The starting design is a nanobody that sits against a set of strands and loops on its target, Shufflon protein B.

Target sequence: MKCQSGRWQKVGEGDVQVVSVTAEAWRFPSATAWCPAGKKVTGGGANCFTPGGSIWLVHSTPAGDNGWVATCDTTQNKYASIIVHALCR

Starting nanobody: QWQLVESGGGLVQAGGSLRLSCTASGFTFRIFYMGWYRQTAGNEREWVAFIASRGNPEYADSVKGRFTISRDNAKNTVYLQMNSLKPEDTAVYYCAAVVLKGYGFETYWGQGTPVTVSS

Structure prediction before any mutation:
Amino acid sequence: MKCQSGRWQKVGEGDVQVVSVTAEAWRFPSATAWCPAGKKVTGGGANCFTPGGSIWLVHSTPAGDNGWVATCDTTQNKYASIIVHALCR
Amino acid sequence: QWQLVESGGGLVQAGGSLRLSCTASGFTFRIFYMGWYRQTAGNEREWVAFIASRGNPEYADSVKGRFTISRDNAKNTVYLQMNSLKPEDTAVYYCAAVVLKGYGFETYWGQGTPVTVSS
């Protein structure tokens, strides 16, 4: 359901598509997963990994109305990976 | 089915060298890191060295300058060259592969290869 021209219209019931993007970086891996043309982001998340240490998800938000952006931080001088998921409808 | 096949462990005198290898096969998911942990009786596994899929090695402080990890991407094989071995390096060495499965990273383990460094 969405508001358009002052009244609610039913939004499509199409399948949720998950778009996933990986990135690897020193200390601050960050990535944006973008929905395909014609779809809007309805949710998202990320997972972080670094070998032999702790890592923190420090940023996870929608990117406009059609993507999801996230960043991890090792808080140390270490190599790390992120995967970002956008749920698109 | 996935496999991690380890080799190269054994008995060596202090100051000596060993070369471990580990080959990953049968993984249906991308492998992001391969490397080594080690464990002594009564202790938790300690990471030793990992190498990223793009060949960026990282080492625990206790092995820096003595151990070198390398990777043959064509064979999904990693090698750990262990030089200047000390009795403190005595442990069971486990190959590890970190894969992307579902929505996150998972670590899979080999069966371990014993290394004994005699003084």

The nanobody's CDR3 lies across the strands, CDR1 meets the target around T22 and F49, and CDR2 reaches P51, K78 and Y79. Framework residue W47 rests on the target's G52. Numbering runs sequentially along each chain and follows no antibody scheme. All structures and outcomes here are computed from models of the interface, not measured.

## Round 1: R54S+F105S

The binder's R54, in CDR2, forms a salt bridge with target E24, while F105, in CDR3, lies against target N47, C48, F49, S81, I82 and I83. Does R54S+F105S reduce binding?

Yes, predicted binding falls sharply, and the nanobody can no longer be placed reliably. Serine supplies neither the charge nor the broad hydrophobic surface, so either loss, or both, could be responsible.

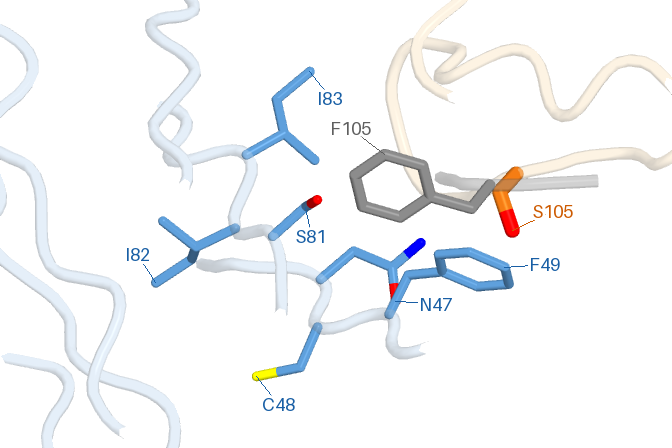
F105S is shown with target N47, C48, F49, S81, I82 and I83, the old side chain in gray, the new in orange and the target's residues in blue. Throughout, dashed lines are the polar contacts of just the one model drawn; the description keeps to bonds found in a majority of the models.

## Round 2: F50I+F105L

In CDR2, F50 rests on the target's P51. Would F50I+F105L, which trades both this ring and the one at binder position 105 for aliphatic side chains, improve, impair or maintain binding?

It likely impairs it severely, and no dependable binding arrangement emerges. Hydrophobicity alone seems insufficient for at least one of these positions, though the pair cannot tell us which.

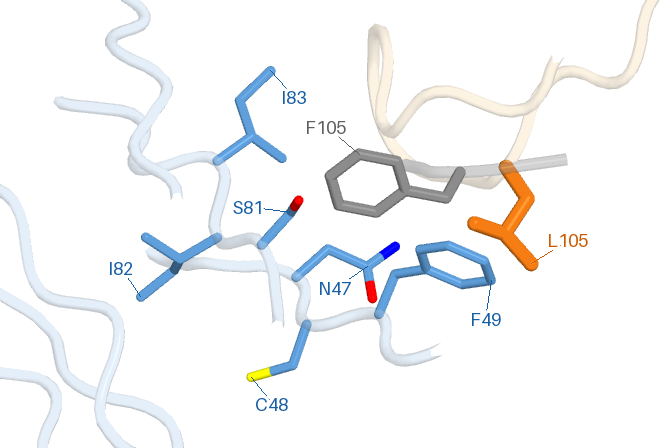
F105L is shown among target N47 to F49 and S81 to I83.

## Round 3: S53I

S53, in CDR2, only grazes the target's E24. If we make S53I, do we lose affinity?

No, predicted affinity is kept, and the starting design remains the current lead. I53 finds no lasting contact with the target. Presumably the serine contributes little here, and a nonpolar replacement has little to offer a carboxylate.

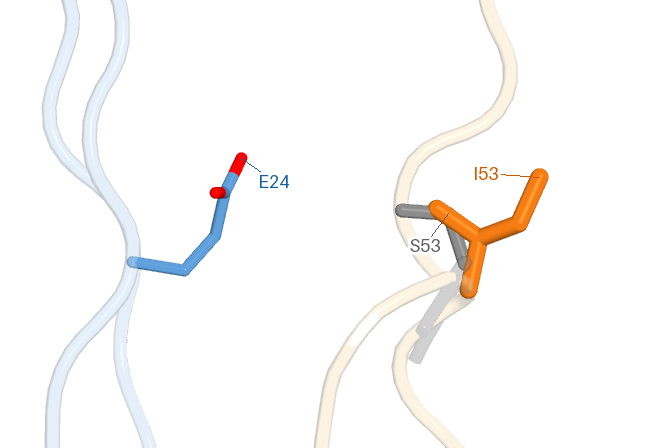
S53I is shown beside target E24.

## Round 4: G104S

G104, in CDR3, has no side chain and just brushes the target's N47. Should G104S be avoided?

Not necessarily; it is predicted to be neutral. The serine settles against N47, and the backbone of binder F105 gains a hydrogen bond to that same residue. These additions apparently count for little, and the swap is not carried forward.

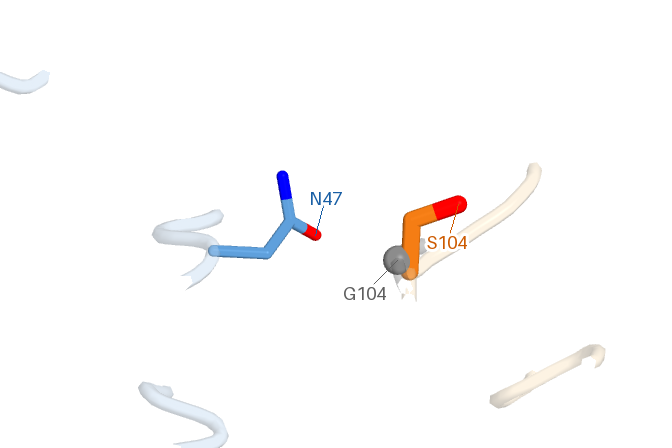
G104S is shown next to target N47.

## Round 5: E58D

E58, in CDR2, lies along target K78 and Y79 and hydrogen-bonds to the backbone of Y79. Does shortening it with E58D reduce binding?

No, modelled binding holds. The aspartate gives up those contacts and forms a salt bridge with K78, so one interaction plausibly compensates for the others. The current lead keeps E58.

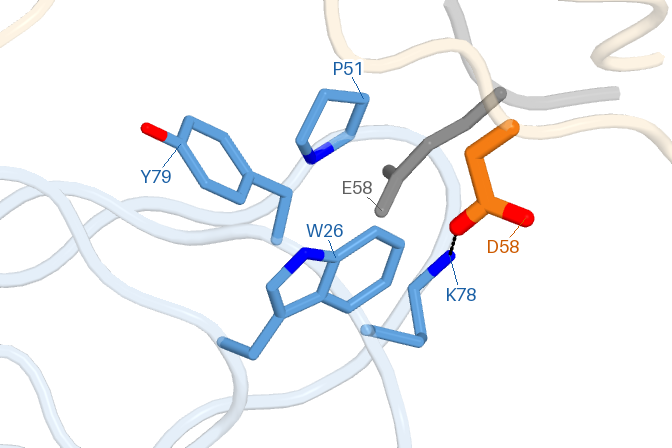
E58D is shown with target W26, P51, K78 and Y79.

## Round 6: Y33L

Y33, in CDR1, touches target F49, P51 and S81, and hydrogen-bonds to both the side chain and the backbone of S81. What would you expect from Y33L: stronger, weaker or unchanged binding?

Predicted binding is far weaker, with no trustworthy placement on the target. Leucine has neither a flat ring nor a hydrogen-bonding group in its side chain, and this partly polar patch may call for both.

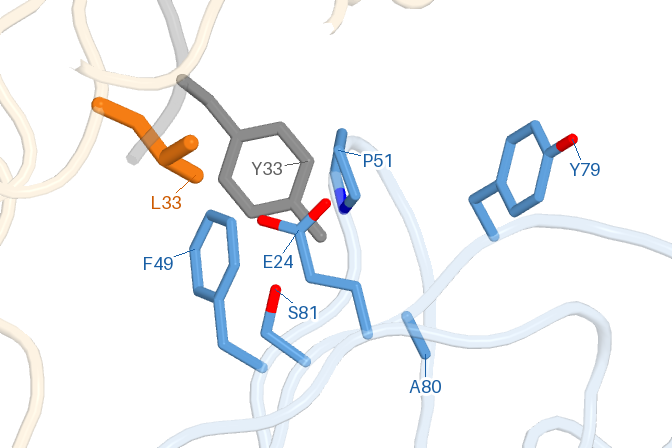
Y33L is shown with target E24, F49, P51, Y79, A80 and S81.

## Round 7: F105Y

The binder's F105 spans target N47 to F49 and S81 to I83. If we add just a hydroxyl with F105Y, do we lose affinity?

Yes, computed affinity falls. The tyrosine keeps most of the contacts and even hydrogen-bonds to the backbone of target I82, but it loses touch with C48. Perhaps fitting in a hydroxyl and stripping away its water costs more than the new bond repays.

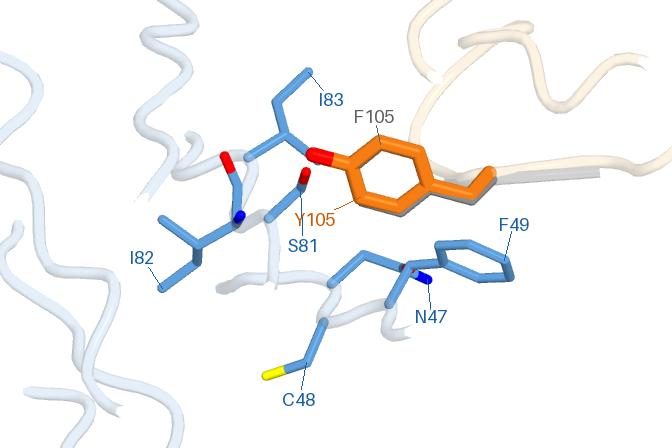
F105Y is shown against target N47, C48, F49, S81, I82 and I83.

## Round 8: Y33W+F50M

The binder's Y33 and F50 both meet target P51, and Y33 also engages F49 and S81. Should Y33W+F50M be avoided?

No, it boosts predicted binding, and this variant becomes the current lead. W33 retains F49, P51 and a hydrogen bond to S81, gives up the bond to that residue's backbone, and extends to target Y79 and A80. M50 stays on P51. Nearby, binder N56 gains a hydrogen bond to target E24, and binder E58 reaches P51.

A larger ring beside a more flexible neighbour may cover this patch better, but neither swap can be credited alone.

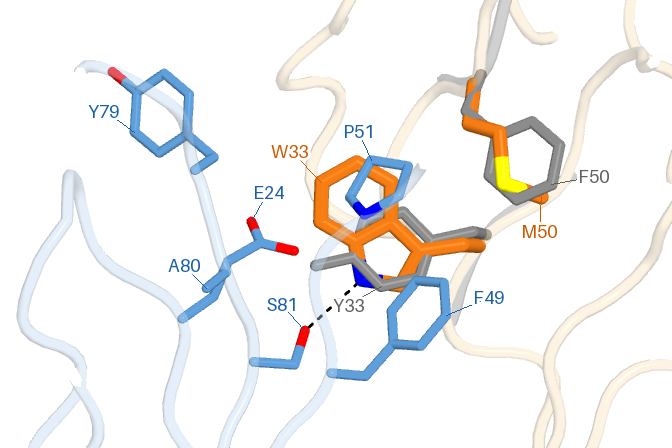
Y33W+F50M is shown with target E24, F49, P51, Y79, A80 and S81.

## Round 9: V98W

V98, in CDR3, is a small hydrophobic residue touching the target's F49. Is V98W likely to improve, impair or maintain binding?

It is predicted to impair it greatly. W98 still touches F49, and binder S53 gains a hydrogen bond to target E24, but binder F105 loses its hold on C48, F49 and S81. The bulky indole probably crowds that phenylalanine out of position.

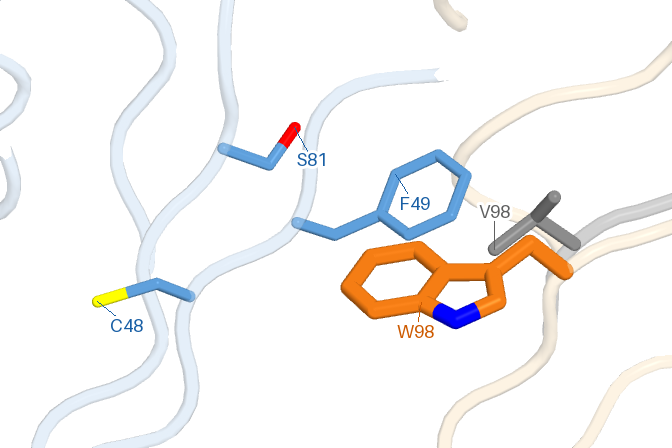
V98W is shown near target C48, F49 and S81.

## Round 10: W33Y+L100V

The binder's W33 covers target F49, P51, Y79 and A80, while L100, in CDR3, leans on target I83. If we make W33Y+L100V, do we lose affinity?

No, affinity is expected to stay about level, and the current lead stands. Y33 lets go of Y79 and A80 but touches F49 and P51 and hydrogen-bonds to S81, while V100 still reaches I83. Either aromatic seems workable at 33, although the two swaps could be masking each other's effects.

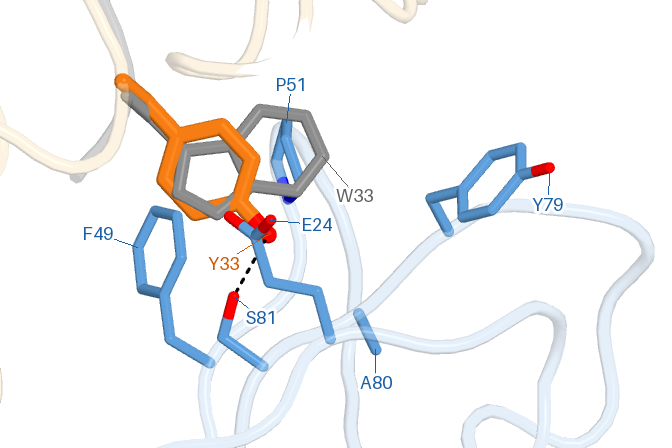
W33Y is shown with target E24, F49, P51, Y79, A80 and S81.

## Round 11: L100I

Now consider only the binder's L100, which sits against target I83. Should L100I, which moves the side chain's branch point, be avoided?

No, modelled binding improves, and I100 joins the current lead. Its partner is still I83, so the contacts do not explain the gain. Branching nearer the backbone may give a closer fit while retaining more reach than valine has.

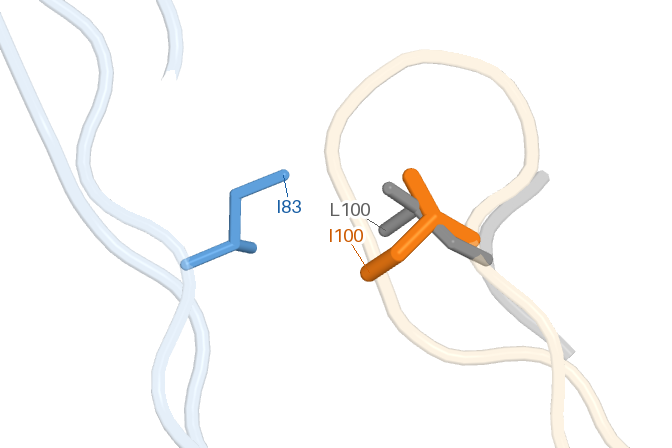
L100I is shown beside target I83.

## Round 12: R30G

R30, in CDR1, forms a salt bridge with target E24 in the starting design, but in the current lead it merely skims T22. Does R30G reduce binding?

No, binding holds in the prediction. Glycine makes no consistent contact, which suggests the arginine is doing little in this setting. With nothing gained, R30 stays.

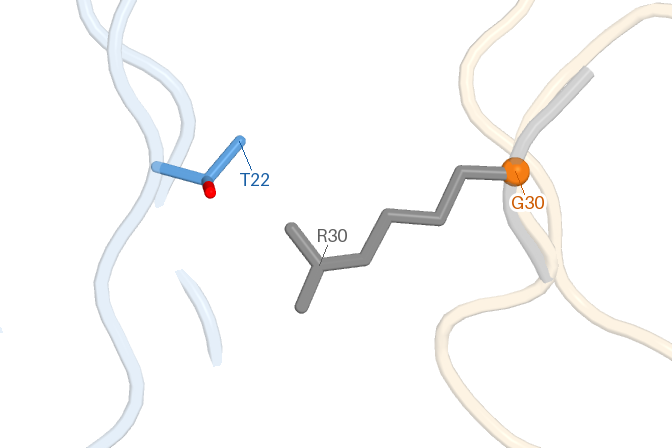
R30G is shown near target T22.

## Round 13: N56W

N56, in CDR2, lies against the target's Y79. Would the large ring brought by N56W strengthen binding, weaken it or leave it alone?

It likely leaves it about the same. W56 also rests on Y79, and binder R30 regains its salt bridge to target E24. The extra bulk finds no new partner, which may be why it brings no benefit, and N56 is retained.

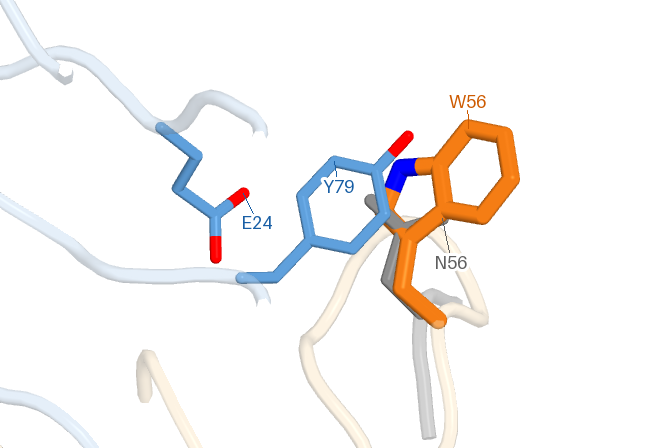
N56W is shown with target E24 and Y79.

## Round 14: G104R

The binder's G104 still makes only glancing contact with target N47. If we introduce a long, charged side chain with G104R, do we lose affinity?

No, we gain predicted affinity, and the swap enters the current lead. R104 lies against N47, and the backbone of binder F105 hydrogen-bonds to it too. Serine makes the same contacts in round 4 without a gain, so the difference may lie in the longer side chain or in the swaps adopted since.

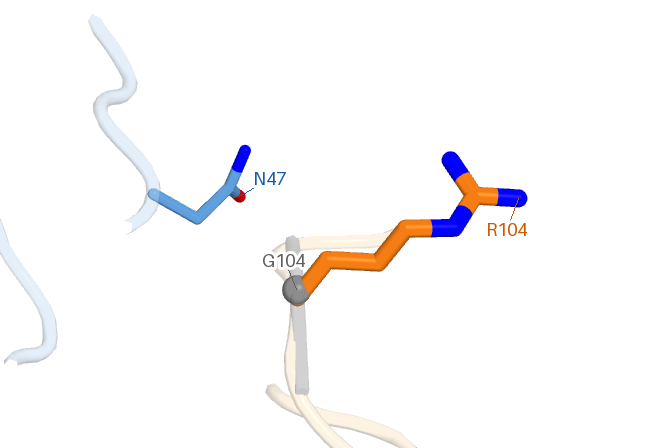
G104R is shown next to target N47.

## Round 15: A52V+F105Q

A52, in CDR2, scarcely reaches target E24, while the binder's F105 covers N47 to F49 and S81 to I83. Should A52V+F105Q be avoided?

Yes, computed binding drops steeply, and no reliable complex is found. A polar amide replacing the ring is the likelier cause, given the other results at 105, but the added bulk at 52 cannot be ruled out.

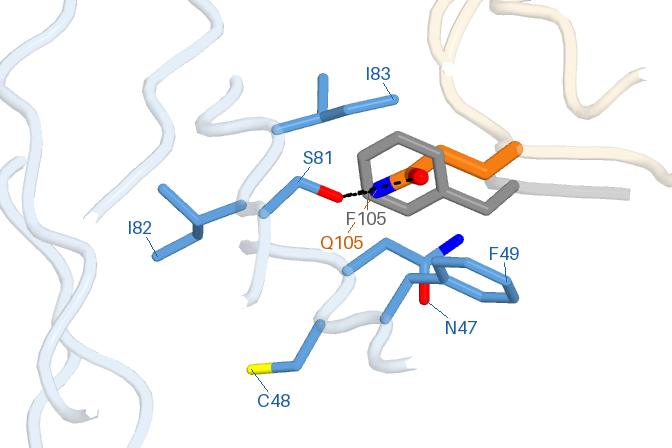
F105Q is shown among target N47, C48, F49, S81, I82 and I83.

## Round 16: R104S

The binder's R104 rests on target N47. Does trimming it with R104S reduce binding?

No, predicted binding roughly holds, and the current lead keeps R104. S104 only brushes N47, and binder Y103 loses contact with target V18. Serine thus comes out close to glycine in one background and close to arginine in another, so we cannot conclude that a positive charge is needed.

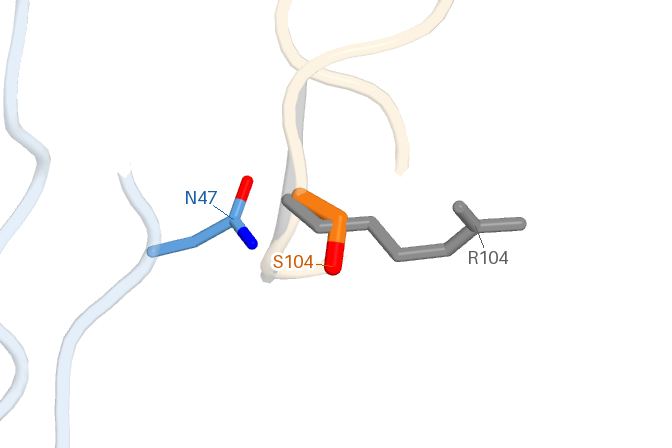
R104S is shown beside target N47.

## What the target wants

The best design overall carries Y33W+F50M+L100I+G104R. It is predicted to bind far better than the start, and its interface is modelled with confidence.

Its sequence is: QWQLVESGGGLVQAGGSLRLSCTASGFTFRIFWMGWYRQTAGNEREWVAMIASRGNPEYADSVKGRFTISRDNAKNTVYLQMNSLKPEDTAVYYCAAVVIKGYRFETYWGQGTPVTVSS

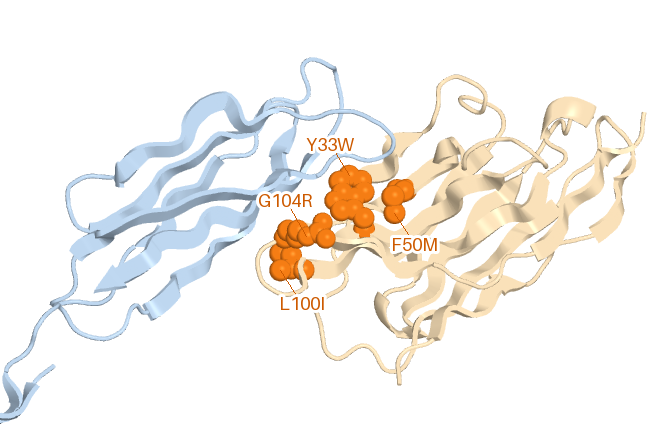
The whole final complex is shown with the target in pale blue, the binder in pale orange and the side chains that differ from the start as orange spheres.

The predictions favor phenylalanine at binder position 105, lying across the target strands that carry F49 and I83. Every variant that replaces it fares worse, though only tyrosine is tested alone. They also favor a hydrogen-bonding aromatic at 33, facing target F49, P51 and S81, with tryptophan accompanied by methionine at 50 in the best design.

Around these anchors, the models prefer a compact valine at 98, isoleucine at 100 against target I83, and a side chain at 104 that reaches target N47, with arginine ahead of glycine and serine comparable to arginine. Binder Y103 contacts target V18 and H85, but its importance is untested. Positions 30, 53, 56 and 58 tolerate the swaps tried without benefiting from them.

On these predictions, the things to avoid are losing the ring at 33, shrinking the side chain at 105 or making it polar, and adding bulk at 98 that could dislodge F105.